Mutating a minibinder against a bacterial DUF2185 protein

We start with a helical minibinder of 75 residues, modelled against a bacterial DUF2185 domain-containing protein.

The target: MGRRVRAGDRSILDVLLGMDKQFKLGPDDLRPLATGRGGCVATDGIVVDGRLVGVMIREATNRPNDSGWMFEGAGESPEEVTDRSRWGVYDVNTIANYDPAIIEHLDAPPGTVCLRDPSGIIRLPEGAARAFLSRE

The starting binder: RKMTLEEFAEEFIEEVLDEEDLDDAIDELEEFAEEYIGGDDAEEYFAARGWDEESFVAWVAYAIYYYIKLYFRYK

The binder's first helix lies against target Ile12, Val15 and Leu16. Its third helix meets target Met19 and Phe23, and its fourth runs across Val89 and Trp87 toward Arg84. Every structure and binding effect we discuss is computed rather than measured.

1. Our first candidate changes Lys2 to Tyr and Tyr45 to Asn. According to the structural model, this greatly increases binding. Position 2 goes from grazing target Ser11 to having no steady partner. The smaller Asn45 keeps a hydrogen bond to the backbone of target Met19 but gives up Gly18, Lys21 and Phe23, while binder Glu11 gains a salt bridge with target Arg3. These contacts don't readily explain so large a gain. Both mutations enter the running best.

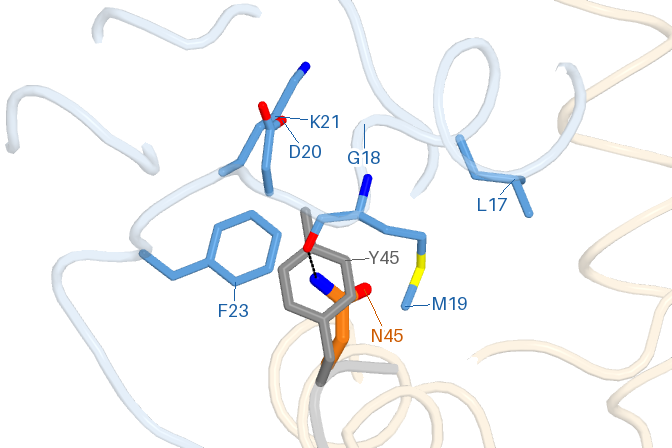
Tyr45 to Asn near target Gly18, Met19 and Phe23, with the old side chain gray, the new one orange and target residues blue. In every panel, a dashed line is a polar contact in that particular model; the discussion ignores those that don't recur across predictions.

2. With Phe46 to Tyr, Arg49 to His and Trp51 to Tyr, the binder is predicted to fall far short of the running best. The model cannot place it reliably, so we reason from the old contacts. Phe46 touches target Met19, while Arg49 and Trp51 hydrogen-bond to the target backbone, at Leu17 and Gly18 and at Val89 respectively. Histidine and tyrosine may not reproduce that reach and geometry.

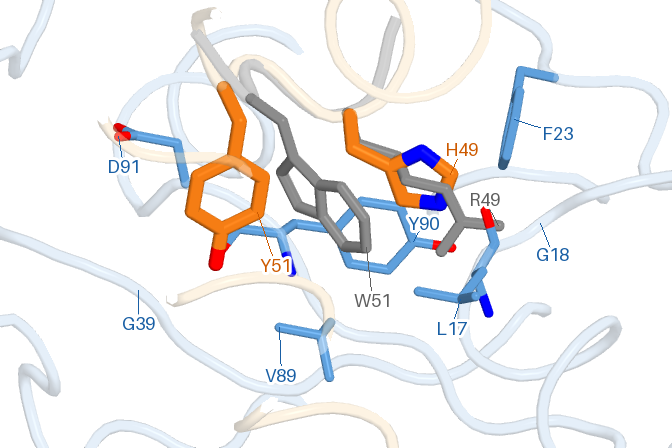
Arg49 to His and Trp51 to Tyr, beside target Leu17, Phe23 and Val89.

3. The variant with Arg49 to Tyr and Tyr74 to Phe has a much looser predicted grip, and no dependable placement. In the running best, Arg49 lies along target Phe23 and Tyr90, and Tyr74 touches target Thr82. A rigid ring may fit poorly where a flexible chain lay, though the hydroxyl lost at 74 could also matter.

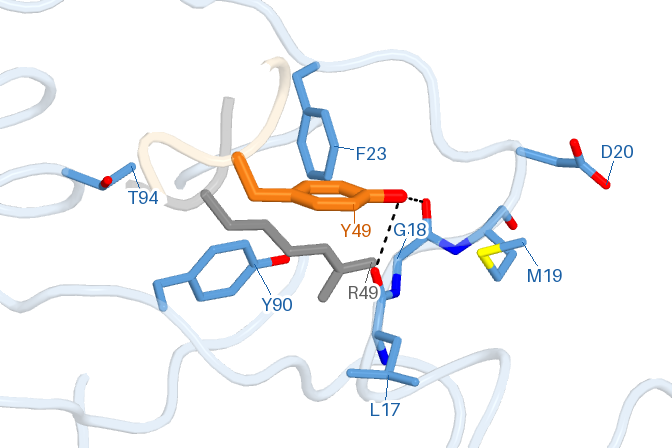
Arg49 to Tyr, among target Leu17, Phe23 and Tyr90.

4. If we change Gly50 to Met and Tyr65 to Arg, we expect far weaker binding. The model settles on no convincing complex. Gly50 sits in a loop whose backbone hydrogen-bonds to target Thr94, and a side chain might distort it. Tyr65 rests against target Arg63, which could repel another arginine.

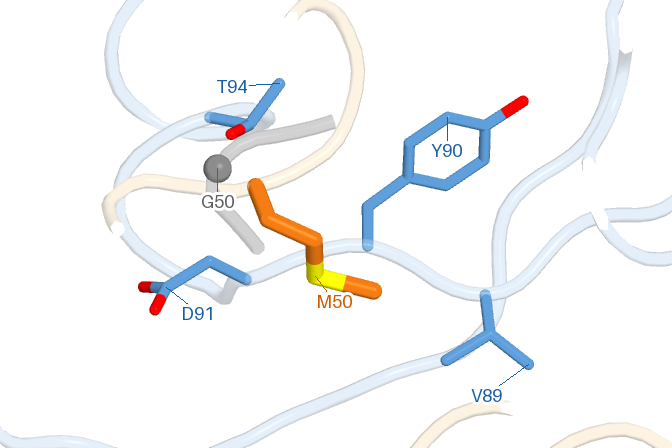
Gly50 to Met, near target Asp91 and Thr94.

5. According to the model, Arg49 to Met with Trp59 to Leu sharply decreases binding, leaving the arrangement uncertain. Methionine has length but cannot donate arginine's side-chain hydrogen bonds. Leucine offers much less surface than Trp59, which spans target Gly39, Val89, Tyr90 and Asp91. Either loss could be responsible.

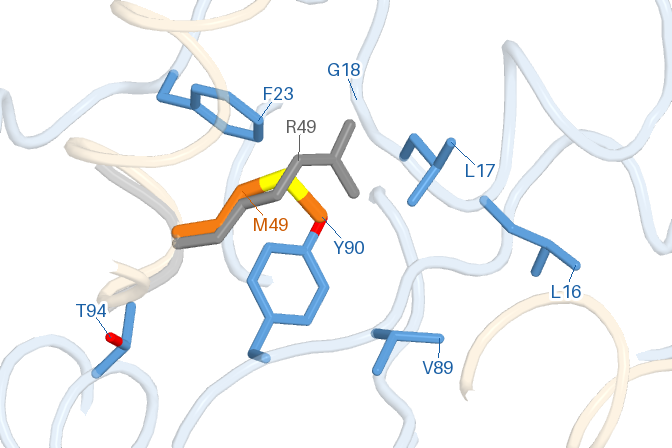
Arg49 to Met, with target Leu17, Gly18 and Phe23.

6. The candidate with Phe12 to Leu, Ala63 to Gln and Tyr71 to Gln badly underperforms the running best in the prediction. It has no reliable docking position. Phe12 has no steady target partner and Tyr71 only brushes target Arg84, but Ala63 sits against target Val89. I suspect glutamine is too large and polar there, although we haven't tested it alone.

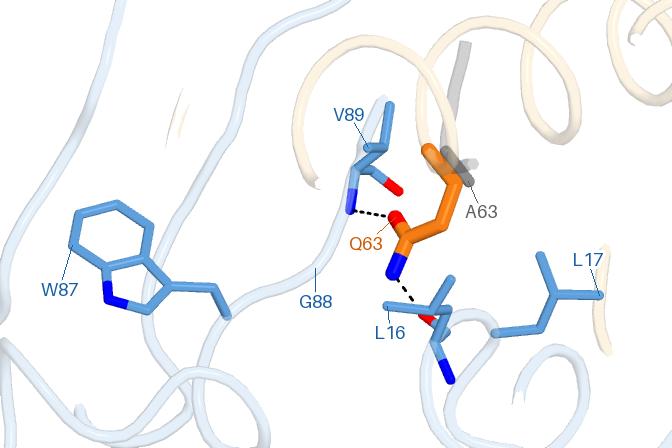
Ala63 to Gln, near target Leu17 and Val89.

7. With Ala48 to Gln, Tyr62 to Glu and Ala63 to Asn, the modelled grip is far looser. The placement is again doubtful. Ala48 touches target Phe23 and Gly26, and Tyr62 hydrogen-bonds to target Asp66, so glutamate would put one acid beside another. Asn63, like glutamine before it, would bring a polar group to target Val89.

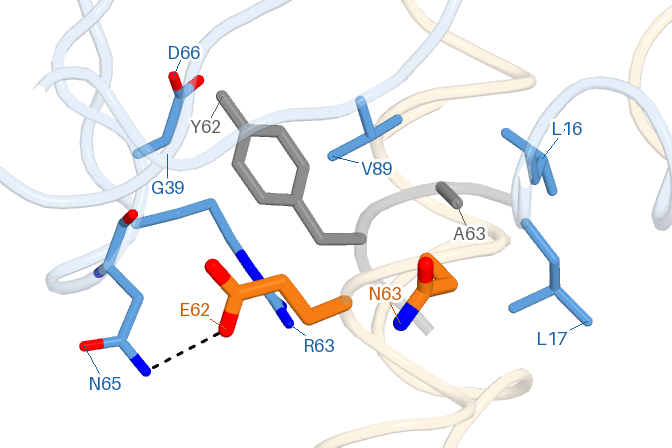
Tyr62 to Glu and Ala63 to Asn, by target Gly39, Asp66 and Val89.

8. If we change Glu6 to Asp, Glu35 to Asp and Glu44 to Val, the binder is expected to bind more strongly. Asp6 keeps the salt bridge with target Arg84, Asp35 loses the one with Arg4, and Val44 still touches Pro27. Binder Tyr67 and the backbone of Tyr74 gain hydrogen bonds to target Arg84. Those bonds may help, as may a nonpolar neighbour for the proline. We carry all three mutations forward.

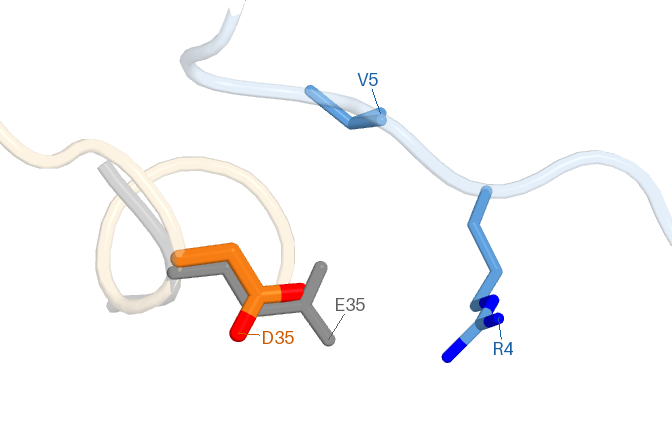
Glu35 to Asp, beside target Arg4 and Val5.

9. According to the structural model, Tyr66 to Arg with Tyr71 to Phe decreases binding. Binder Arg66 keeps contact with target Val41, adds Val89 and forms a salt bridge with target Asp66. Phe71 still touches target Arg84, but that arginine loses its hydrogen bond from Tyr67 and its contact with Leu70. An attractive new charge pair, then, doesn't guarantee a better design.

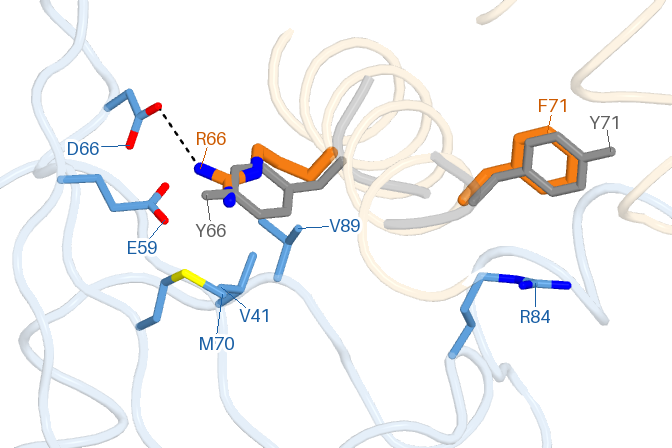
Tyr66 to Arg and Tyr71 to Phe, with target Val41, Asp66 and Arg84.

10. The binder with Leu29 to Gln, Asn45 to Tyr and Phe46 to Leu is predicted to trail the running best by a wide margin. Its position on the target is unresolved. We have restored the original tyrosine beside target Met19 and shrunk the side chain covering Leu17 and Met19. Leu29 has no steady target contact, so any effect there may come through the binder's fold.

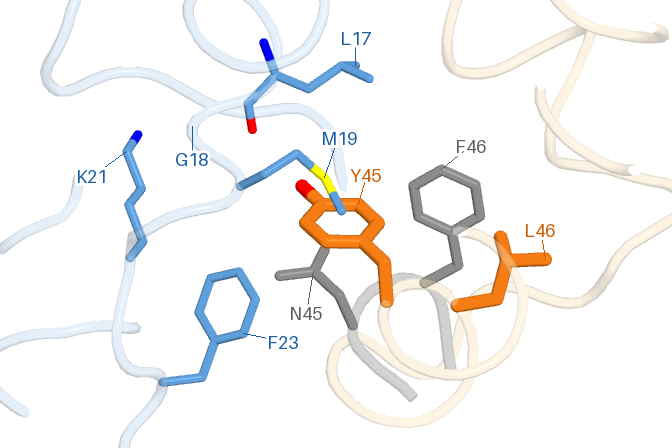
Asn45 to Tyr and Phe46 to Leu, laid onto the earlier design's pose near target Leu17 and Met19.

11. The variant with Phe32 to Ile and Arg49 to Lys has a tighter predicted grip. Ile32 keeps target Leu13 and releases Val5. Lys49 still lies along target Phe23 and Tyr90 and bonds to the Leu17 backbone, while binder Asn45 takes over the bond to Gly18. Unlike histidine, tyrosine or methionine, lysine preserves a long, positively charged hydrogen-bond donor, which may be what this site needs. Both mutations join the running best.

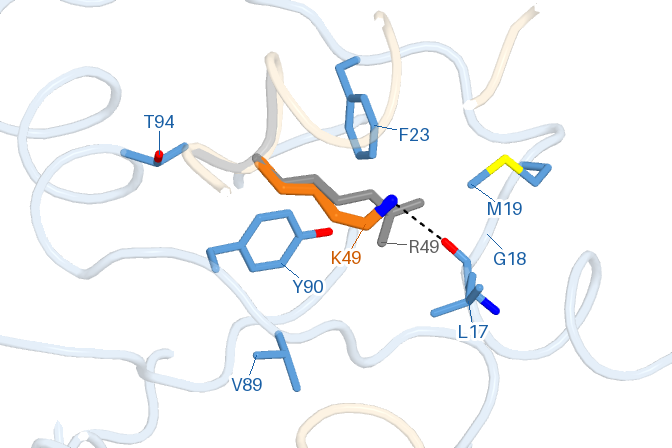
Arg49 to Lys, among target Leu17, Gly18, Phe23 and Tyr90.

12. If we change Leu22 to Glu, Val44 to Gly and Trp59 to Phe, predicted binding becomes much weaker. No trustworthy complex emerges. Leu22 has no steady target partner, but glycine removes the side chain touching target Pro27 and may loosen the third helix. Phenylalanine also offers less surface than tryptophan to the patch around target Val89.

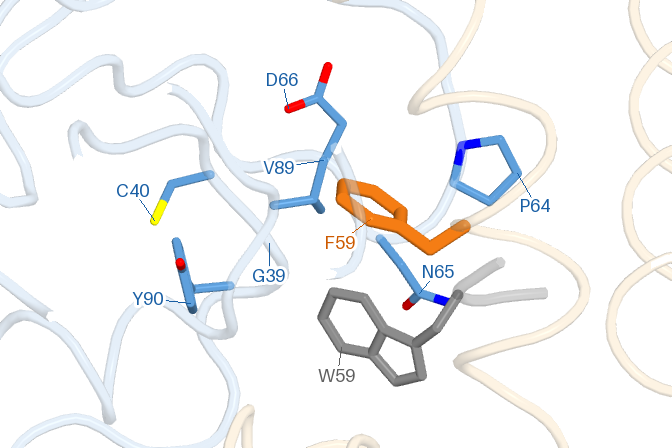
Trp59 to Phe, near target Gly39, Val89 and Tyr90.

13. According to the model, Leu5 to Thr with Leu70 to Glu greatly decreases binding. Leu5 nestles among target Ile12, Val15 and Leu16, whereas threonine only skims Val15. Glu70 bonds to target Arg84 through its backbone but loses leucine's packing against Arg84 and Trp87. Binder residues 32, 44 and 46 lose contacts too. Both sites appear to prefer nonpolar bulk.

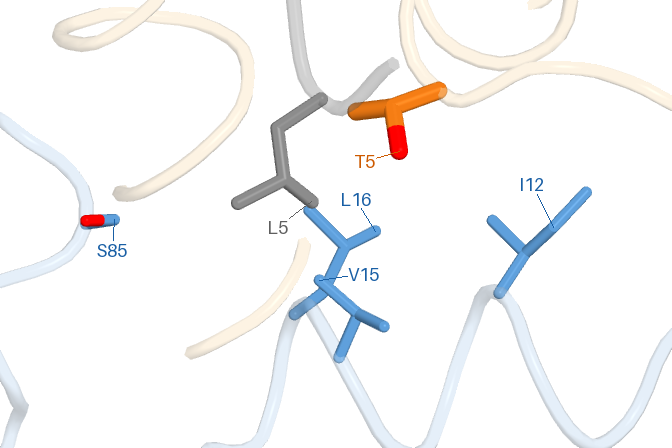
Leu5 to Thr, beside target Ile12, Val15 and Leu16.

14. The candidate with Phe8 to Ala and Trp59 to Phe falls well below the running best in predicted binding. The model cannot seat it with confidence. Phe8 covers target Ile12, Leu13 and Leu16, which alanine is probably too small to do, so we may be weakening two separate patches at once.

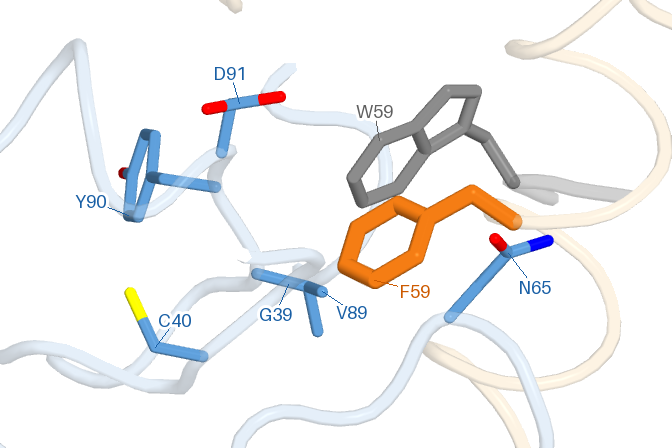
Trp59 to Phe, with target Gly39, Val89 and Asp91.

15. With Trp51 to Phe and Leu70 to Glu, the computed grip is much looser, and the docking unreliable. Trp51 touches target Leu17 and Val89 and hydrogen-bonds to the Val89 backbone, but phenylalanine's ring has no donor. Glu70 appeared in an earlier poor candidate, so we cannot assign the blame.

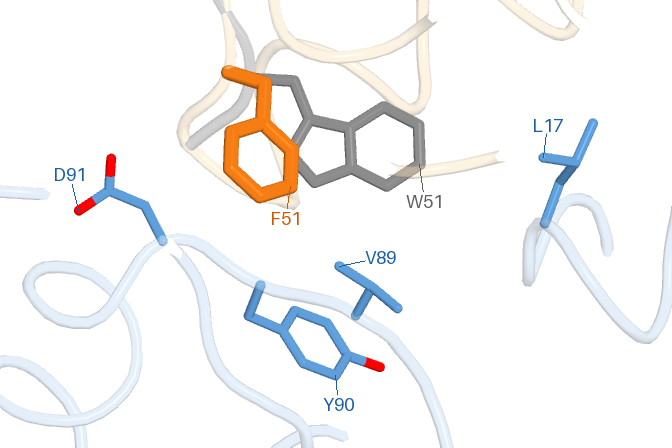
Trp51 to Phe, beside target Leu17 and Val89.

16. If we combine Trp51 to Phe with Trp59 to Phe, we expect far weaker binding. The model finds no clear arrangement. Both tryptophans meet target Val89, and this candidate changes nothing else, so at least one seems to supply something a smaller ring cannot.

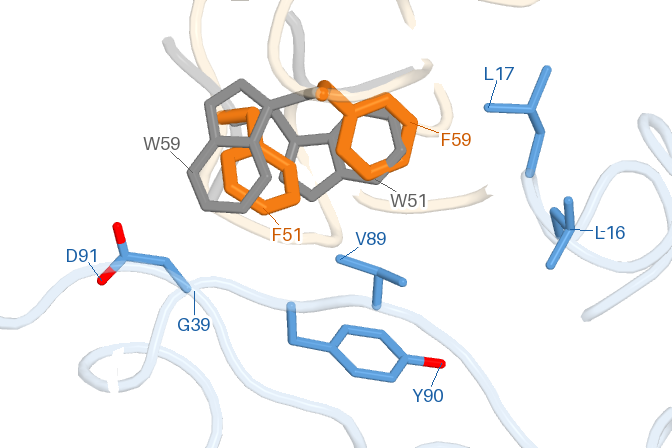
Trp51 to Phe and Trp59 to Phe, around target Leu17, Val89 and Tyr90.

17. According to the structural model, Asp40 to Asn with Trp59 to Phe sharply decreases binding, again without a dependable placement. Asp40 lies in a loop with no steady target contact. That points to the loss of Trp59, an inference consistent with every candidate that replaces it.

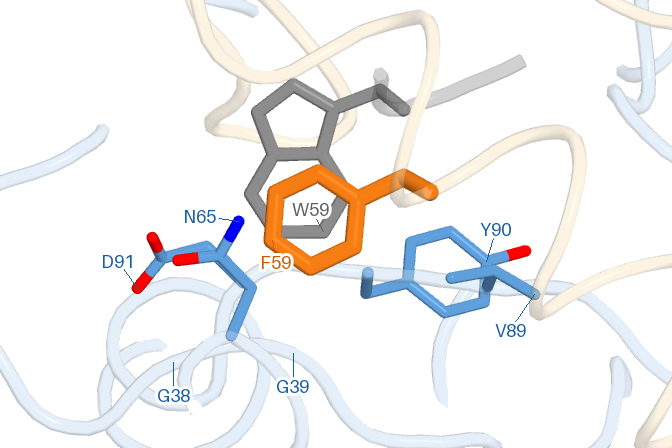
Trp59 to Phe, by target Gly39, Tyr90 and Asp91.

The best design overall is candidate 11, predicted to bind far better than the start, with a confidently modelled interface. It carries Lys2 to Tyr, Glu6 to Asp, Phe32 to Ile, Glu35 to Asp, Glu44 to Val, Tyr45 to Asn and Arg49 to Lys.

Its sequence: RYMTLDEFAEEFIEEVLDEEDLDDAIDELEEIAEDYIGGDDAEVNFAAKGWDEESFVAWVAYAIYYYIKLYFRYK

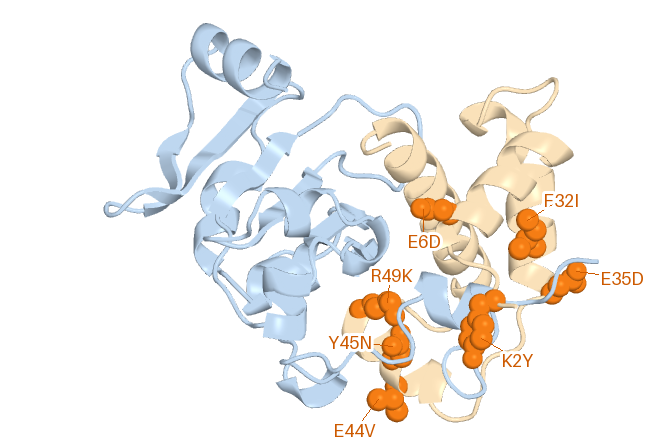
The whole final complex, target pale blue and binder pale orange, with side chains that differ from the start as orange spheres.

So what does this target want? Our mutations came in groups, so single-position lessons remain inferences. The predictions favor tryptophans at binder positions 51 and 59 and a small Ala63 around target Val89. They favor nonpolar Leu5, Phe8 and Phe46 along the target stretch from Ile12 to Met19, and Leu70 against Trp87.

For polar contacts, they favor a long, positive side chain at 49 reaching the target's Leu17 backbone, with Asn45 and Gly50 nearby. They also favor tyrosines at 62 and 66 by target Asp66, and an acid at 6 facing Arg84. They argue against shrinking the tryptophans, placing a ring at 49, or putting polar groups where the binder meets the target's nonpolar surface.